Editing a minibinder against a ChrR-like cupin domain

The target is the ChrR-like cupin domain-containing protein from Pedobacter ginsenosidimutans.

Target sequence: MKYQHIKPEDFIWMESEIGIQTARFSDFGVIMSVVRGKKGTTSKSHSHSEGSYIFIVSGKVKIDEFILEPGTAGACRPGAGHYQQTFLEDSEYIVCRSAKDSITLEEV

Starting binder sequence: SELKFFYQGDGPPPVSAEQLERLRQLGRAVLLERGQEELFRRFERFLDIILEEREEYEKRGEPIFQ

Co-folded model of the target and the binder:
Amino acid sequence: MKYQHIKPEDFIWMESEIGIQTARFSDFGVIMSVVRGKKGTTSKSHSHSEGSYIFIVSGKVKIDEFILEPGTAGACRPGAGHYQQTFLEDSEYIVCRSAKDSITLEEV
Amino acid sequence: SELKFFYQGDGPPPVSAEQLERLRQLGRAVLLERGQEELFRRFERFLDIILEEREEYEKRGEPIFQ
Repeated sequence: MKYQHIKPEDFIWMESEIGIQTARFSDFGVIMSVVRGKKGTTSKSHSHSEGSYIFIVSGKVKIDEFILEPGTAGACRPGAGHYQQTFLEDSEYIVCRSAKDSITLEEV
Repeated sequence: SELKFFYQGDGPPPVSAEQLERLRQLGRAVLLERGQEELFRRFERFLDIILEEREEYEKRGEPIFQ
């Protein structure tokens, strides 16, 4: 194995939005993140040019009409348009997406 | 709770073997190290699905999703 194990002390947390913190690892053309959101936080509406994989670690997150609980794994496709996420509980999830992904924020 | 997929149409691009190993390491740090062994096993099954998707793209000789 060429790389050292990732340990919690390796996380560098940044507040990406009020109530949302993200620890980001960019390796091999992929952006991997651990995301933490405070209960009641709704992220800005946005869309991705590329798809992503997501896995819920703890809490409860609503993405559009879907309610995601710990152990829920899924994928969000790039053609889904703008979508929004709301943290129904203090939550944590893993997300992986292409480094080519561009994010478009809703201007309104 | 159970494994769920909520995508429609084209899925996200497959990841490489190196990227899957990095994801496994991340899963260890946030799941296994916190005693969440069952969730980590579910995470590993998720990685197996991603790997299978990558192998299908490689077998067909088509580029990984752009």

All structures and binding effects described here are computed estimates, and only experiments could confirm them.

1. R34Y, in the binder's first helix, lowered predicted affinity. Arg34 had formed a salt bridge with the target's Glu92, despite lying near the like-charged target Arg36. Tyrosine cannot supply that charge pairing, but the candidate could not be placed reliably on the target, so its contacts were unknown. The starting design remained the parent sequence.

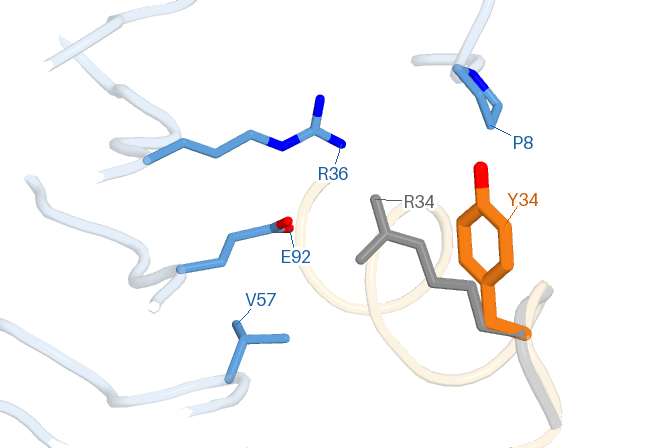
R34Y near target Pro8, Arg36, Val57 and Glu92, with the old side chain gray, the new one orange and target residues blue. The close-ups each come from a single predicted structure, whose polar contacts are dashed; only those that persist from model to model count as bonds in the text.

2. With R34F, computed binding went down sharply, and the edit was dropped. Again the binder's placement was uncertain. Phenylalanine offers neither arginine's charge nor tyrosine's hydroxyl, so a wholly nonpolar ring probably suited the charged patch around target Glu92 and Arg36 poorly.

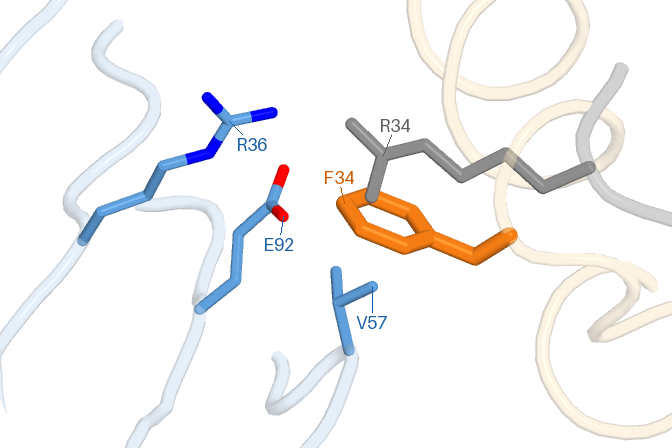
R34F laid onto the earlier design's pose, near target Arg36, Val57 and Glu92.

3. V30E and L39M together weakened the modelled interaction and were not kept. In the first helix, Val30 had rested against target Phe11, Val34 and Ile94. Glu30 left Ile94 and paired with target Arg36, but came close to the like-charged Glu92, which lost its salt bridge to binder Arg34. In the second helix, Met39 added target Phe55 and Gly71 to leucine's contact with Pro70. An acid in a largely hydrophobic spot was a plausible cause, though the edits were not separated.

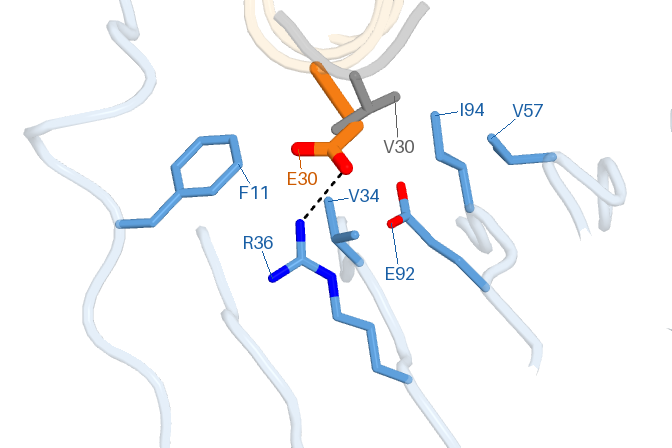
V30E among target Phe11, Val34, Arg36, Val57, Glu92 and Ile94.

4. L23F had a large positive predicted effect. Leu23, in the first helix, had touched target Met32 and Cys96. Phenylalanine kept both and reached Ile94 and Val95, while binder Leu26 also gained Ile94 and binder Phe46 lost target Phe55. The larger ring probably filled hydrophobic space that leucine had left open on the target's strands. This candidate became the parent sequence.

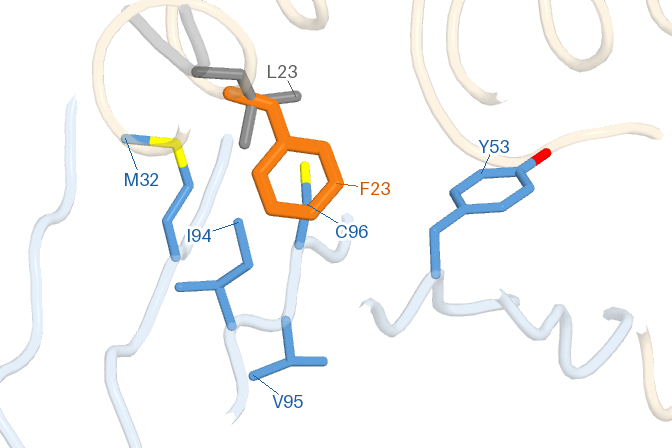
L23F with target Met32, Tyr53, Ile94, Val95 and Cys96.

5. E21A with A29V, both in the first helix, was predicted to impair binding severely, and the pair was discarded. Glu21 had only grazed target Tyr3, while Ala29 had sat against target Ile6. A branched valine may have crowded that spot, but without a trustworthy model of the complex neither edit could be singled out.

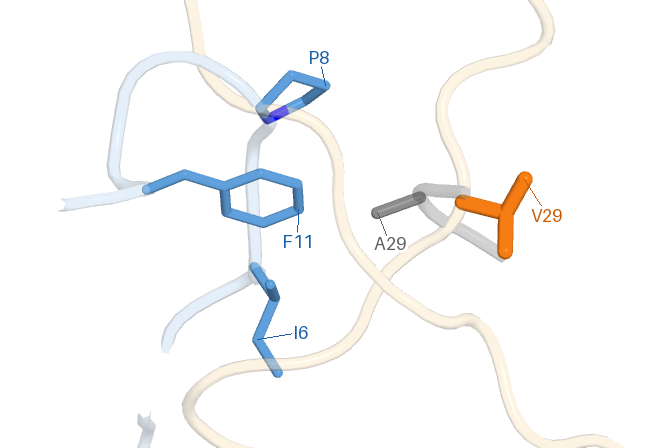
A29V laid onto the earlier design's pose, near target Ile6, Pro8 and Phe11.

6. Predicted affinity was lower with P13A and F43Y, so the parent sequence stayed. At binder loop position 13, alanine only brushed target Tyr53, as proline had. In the second helix, Tyr43 kept phenylalanine's contacts with target Phe55 and Ile94, and a few contacts appeared elsewhere. These did not explain the decline; a hydroxyl in nonpolar surroundings or a looser loop might have contributed.

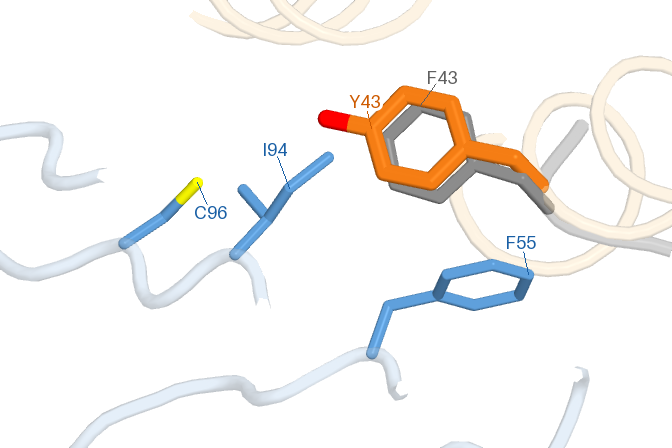
F43Y beside target Phe55, Ile94 and Cys96.

7. R22Y left computed binding about the same and was not carried forward. Arg22, in the first helix, had made a salt bridge with target Asp27 and a hydrogen bond to the Gln4 backbone, while touching Tyr3, Ile6, Phe28 and Met32. Tyrosine lost the salt bridge and Tyr3, but still hydrogen-bonded to Gln4 and spread onto Val30. The charge here appeared dispensable.

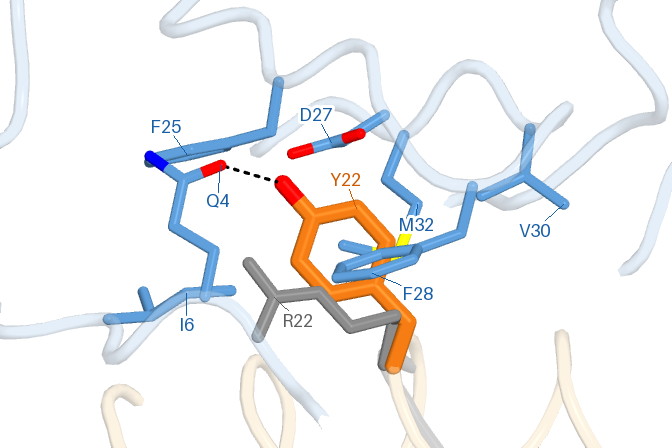
R22Y with target Gln4, Ile6, Phe25, Asp27, Phe28, Val30 and Met32.

8. The predicted effect of F6Y, in the binder's strand, was neutral, and the parent sequence was retained. Phe6 had lain among target Ile54, Ile63, Phe66, Leu68 and Gly74, with a backbone hydrogen bond to Ala75. Tyrosine kept only Phe66 and Gly74 and added Cys76. New contacts from binder Gln8 to target Ala80 and binder Val15 to target Ser98 may have offset the losses.

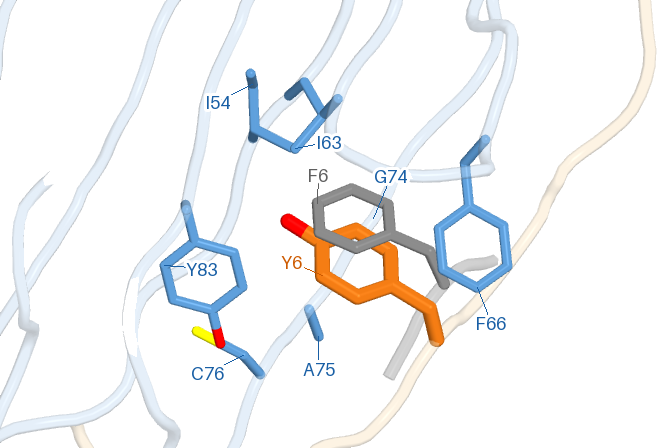
F6Y among target Ile54, Ile63, Phe66, Gly74, Ala75, Cys76 and Tyr83.

9. Q8K with D10A barely moved predicted affinity, and neither was adopted. In the strand, Lys8 preserved glutamine's backbone hydrogen bond with target Arg77 and added a salt bridge to Asp64, plus contacts with Cys76, Ala80 and Tyr83. Binder loop position 10 only skimmed target Arg77 and Pro78 either way. Exposed salt bridges often yield little because both charges are already well hydrated, which may have applied here.

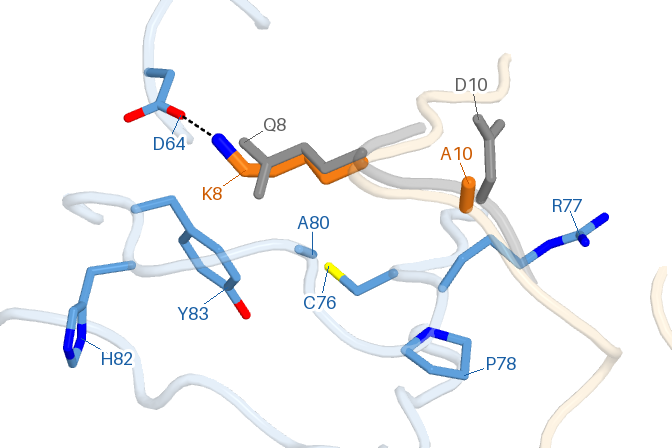
Q8K and D10A near target Asp64, Cys76, Arg77, Pro78, Ala80, His82 and Tyr83.

10. With K4R and F23L, the modelled interaction got weaker, and the candidate was set aside. In the strand, Arg4 kept its backbone bond with target Ala73 and traded a contact with Thr72 for a salt bridge to Glu69. Leu23 gave up target Ile94 and Val95, and binder Leu26 also lost Ile94. Given candidate 4, removing the ring was the likelier cause.

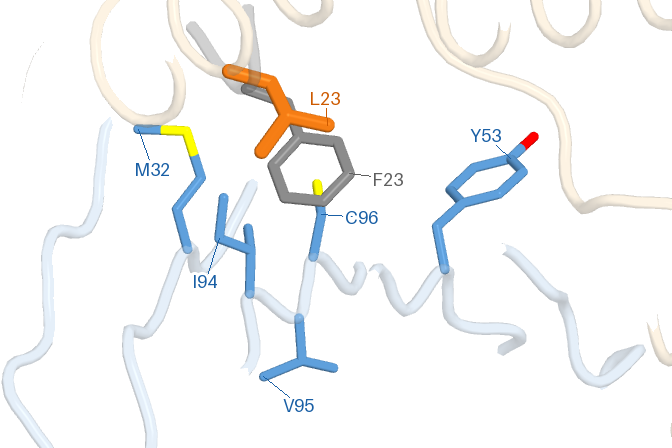
F23L with target Met32, Tyr53, Ile94, Val95 and Cys96.

11. Y7H and P13I raised predicted affinity. In the strand, His7 kept tyrosine's contact with target Arg77 and added a hydrogen bond to it. In the loop, where proline had hardly reached the target, Ile13 lay against Gly51, Ser52, Tyr53 and Arg77. Binder Phe6 gained a backbone bond with target Ala73, although binder Pro14 lost Gly51 and Tyr53. The polar bond, the added nonpolar bulk or both could have helped. Both edits entered the parent sequence.

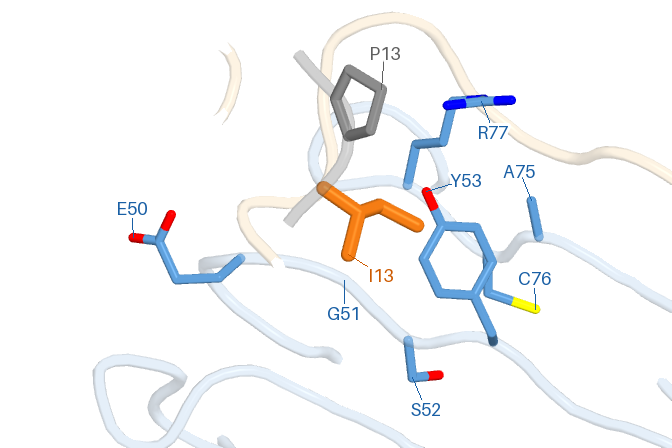
P13I with target Glu50, Gly51, Ser52, Tyr53, Ala75, Cys76 and Arg77.

12. Computed binding went up with F6I and F46M. Binder Ile6 kept the backbone bonds with target Ala73 and Ala75 and the contacts with Phe66 and Leu68, gaining Thr72 but no longer reaching Ile54, Gly74 or Cys76. In the second helix, Met46 touched target Tyr53, Phe55 and Ala73, as phenylalanine had. Binder Phe5 gained target Tyr53, and binder Gln19 engaged target Phe28 and Gly29. Isoleucine's preference for strands or methionine's flexibility may have eased the fit. This candidate became the parent sequence.

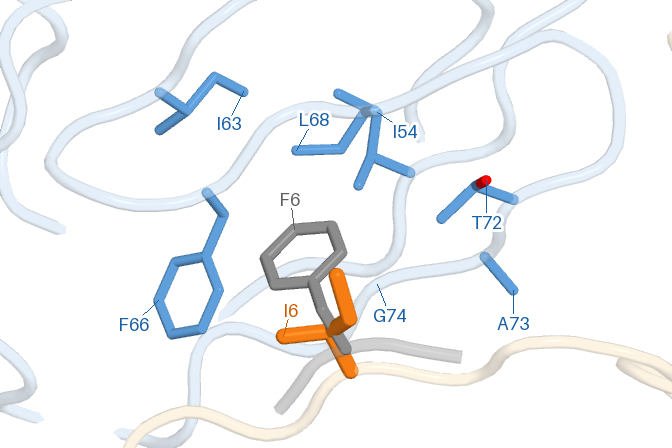
F6I among target Ile54, Ile63, Phe66, Leu68, Thr72, Ala73 and Gly74.

13. Q8K with R42W made no clear difference to the modelled interaction and was not retained. Lys8 again paired with target Asp64 and reached Cys76, Ala80 and Tyr83. In the second helix, Trp42 leaned on target Phe55 just as arginine had, so the large ring found no new partner.

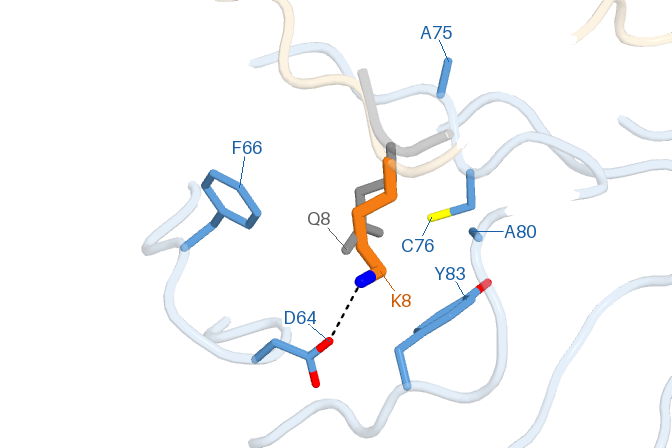
Q8K near target Asp64, Phe66, Ala75, Cys76, Ala80 and Tyr83.

14. F5R with R34N had a negative predicted effect, leaving the parent sequence unchanged. Phe5, in the strand, had covered target Tyr53, Ala73, Gly74 and Ala75, whereas arginine made only glancing contacts. Binder Ile6 lost its backbone bond with Ala73 and binder Leu3 moved onto that target stretch, suggesting a disturbed strand pairing. Asn34 lost the Glu92 salt bridge and held no lasting contact. Either edit could have been responsible.

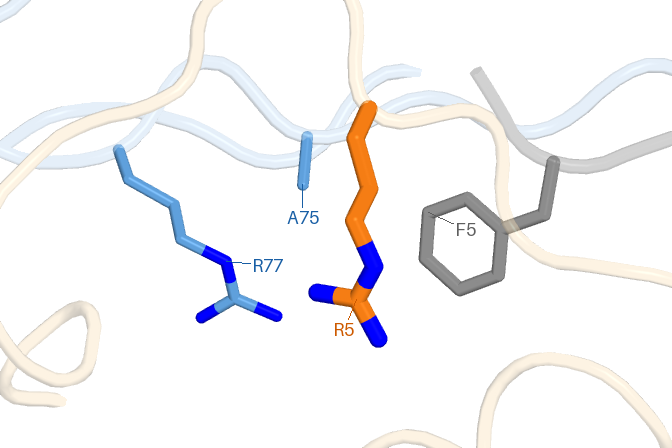
F5R near target Ala75 and Arg77, with the old binder laid onto the new pose.

15. Predicted affinity held roughly steady with R22M and R34K, which were not kept. Met22 gave up the polar bonds to target Gln4 and Asp27 and the Ile6 contact, but stayed on Phe28 and Met32 and added Met1 and Val30. Lys34 remained near target Arg36 without bridging to Glu92. That salt bridge therefore seemed inessential, and a long, positive side chain may have been enough.

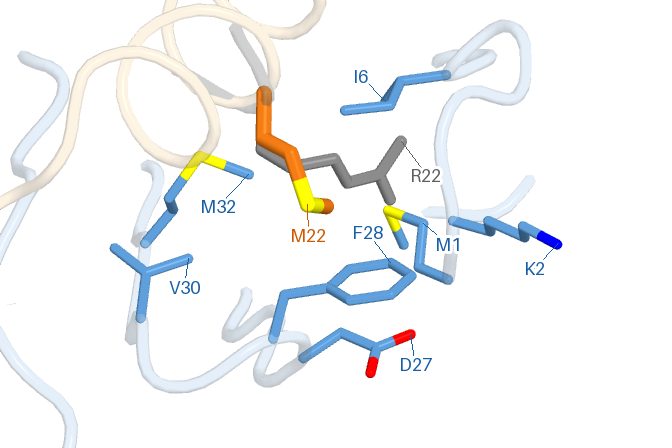
R22M with target Met1, Lys2, Ile6, Asp27, Phe28, Val30 and Met32.

16. M46I made the modelled interaction much weaker and was rejected. Isoleucine kept target Phe55 and Ala73 but lost Tyr53. Binder Phe5 also lost target Tyr53, Ala73 and Gly74, while binder Glu2 and Leu3 moved onto Ala73. Unlike methionine and phenylalanine, isoleucine branches next to the backbone, and its shorter, stiffer shape probably unsettled the neighbouring binder strand.

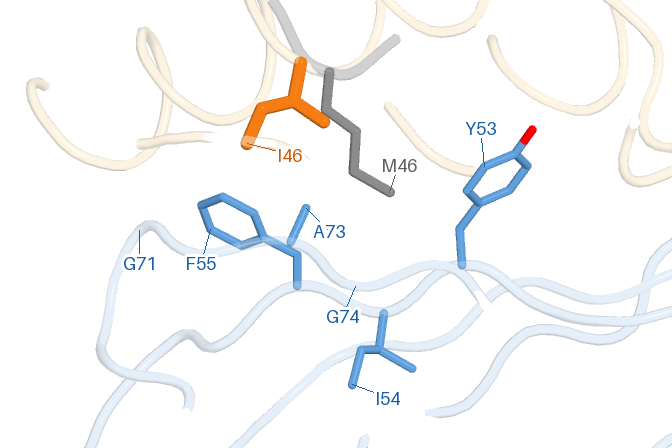
M46I with target Tyr53, Ile54, Phe55, Gly71, Ala73 and Gly74.

17. V30Y lowered predicted affinity greatly, so valine stayed. Tyrosine kept target Phe11 and Ile94, added Val34 and Val57, and hydrogen-bonded to Glu92. However, the binder's strand lost contacts with target Tyr53, Thr72 and Phe66. The bulky ring may have shifted the whole binder, gaining locally at the expense of the fit elsewhere.

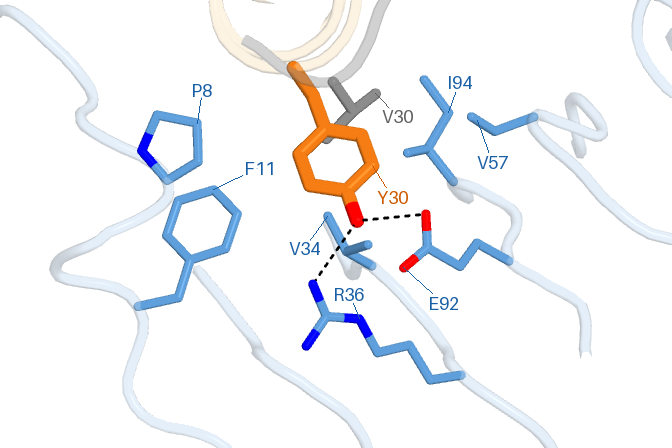
V30Y among target Pro8, Phe11, Val34, Arg36, Val57, Glu92 and Ile94.

18. Q8K with R22V left computed binding essentially level and was not adopted. Lys8 once more formed the salt bridge with target Asp64. Val22 lost target Gln4, Ile6 and Asp27 but still touched Phe28 and Met32, the two contacts shared by every residue tried there.

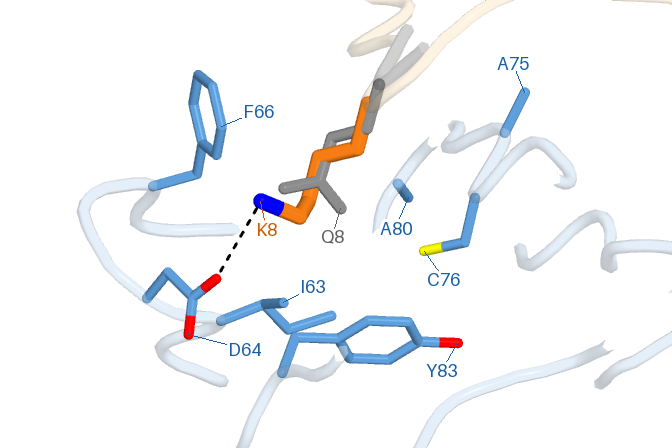
Q8K near target Ile63, Asp64, Phe66, Ala75, Cys76, Ala80 and Tyr83.

The best design overall was candidate 12, carrying F6I, Y7H, P13I, L23F and F46M. Its predicted binding was far stronger than that of the starting design, and its interface was modelled with confidence.

Final binder sequence: SELKFIHQGDGPIPVSAEQLERFRQLGRAVLLERGQEELFRRFERMLDIILEEREEYEKRGEPIFQ

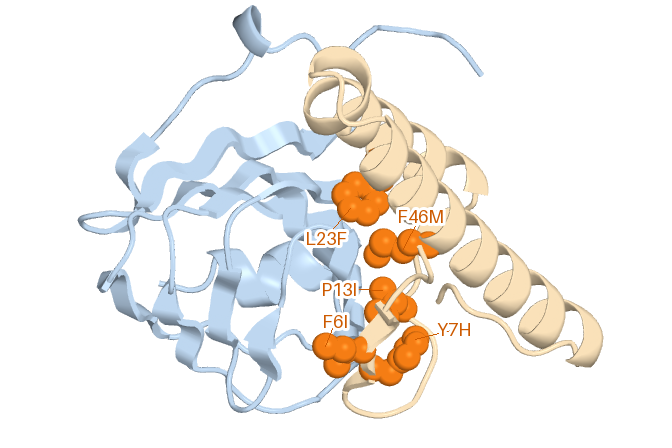
The whole final complex, with the target pale blue, the binder pale orange and side chains that differ from the start as orange spheres.

The predictions favored hydrophobic side chains sized to fit the target's strands. The clearest case was phenylalanine at binder position 23, against target Met32 and Ile94 to Cys96. Binder Leu26, Ala29, Val30, Leu31 and Phe43 extended that nonpolar face, and Met46 covered target Tyr53, Phe55 and Ala73. The models also favored a binder strand, positions 4 to 8, bonded backbone to backbone with target Ala73, Ala75 and Arg77. Phe5 and Ile6 supplied its nonpolar contacts, while His7 and the loop's Ile13 met target Arg77, although these residues were not tested singly.

Binder position 34 appeared to prefer arginine or lysine, whereas position 22 accepted varied side chains that touched target Phe28 and Met32. The predictions argued against aromatic rings at binder positions 30 and 34 and isoleucine at 46, and less certainly against an acid at 30, valine at 29 or arginine at 5. Extra salt bridges, such as the one to target Asp64, brought no evident gain in predicted affinity.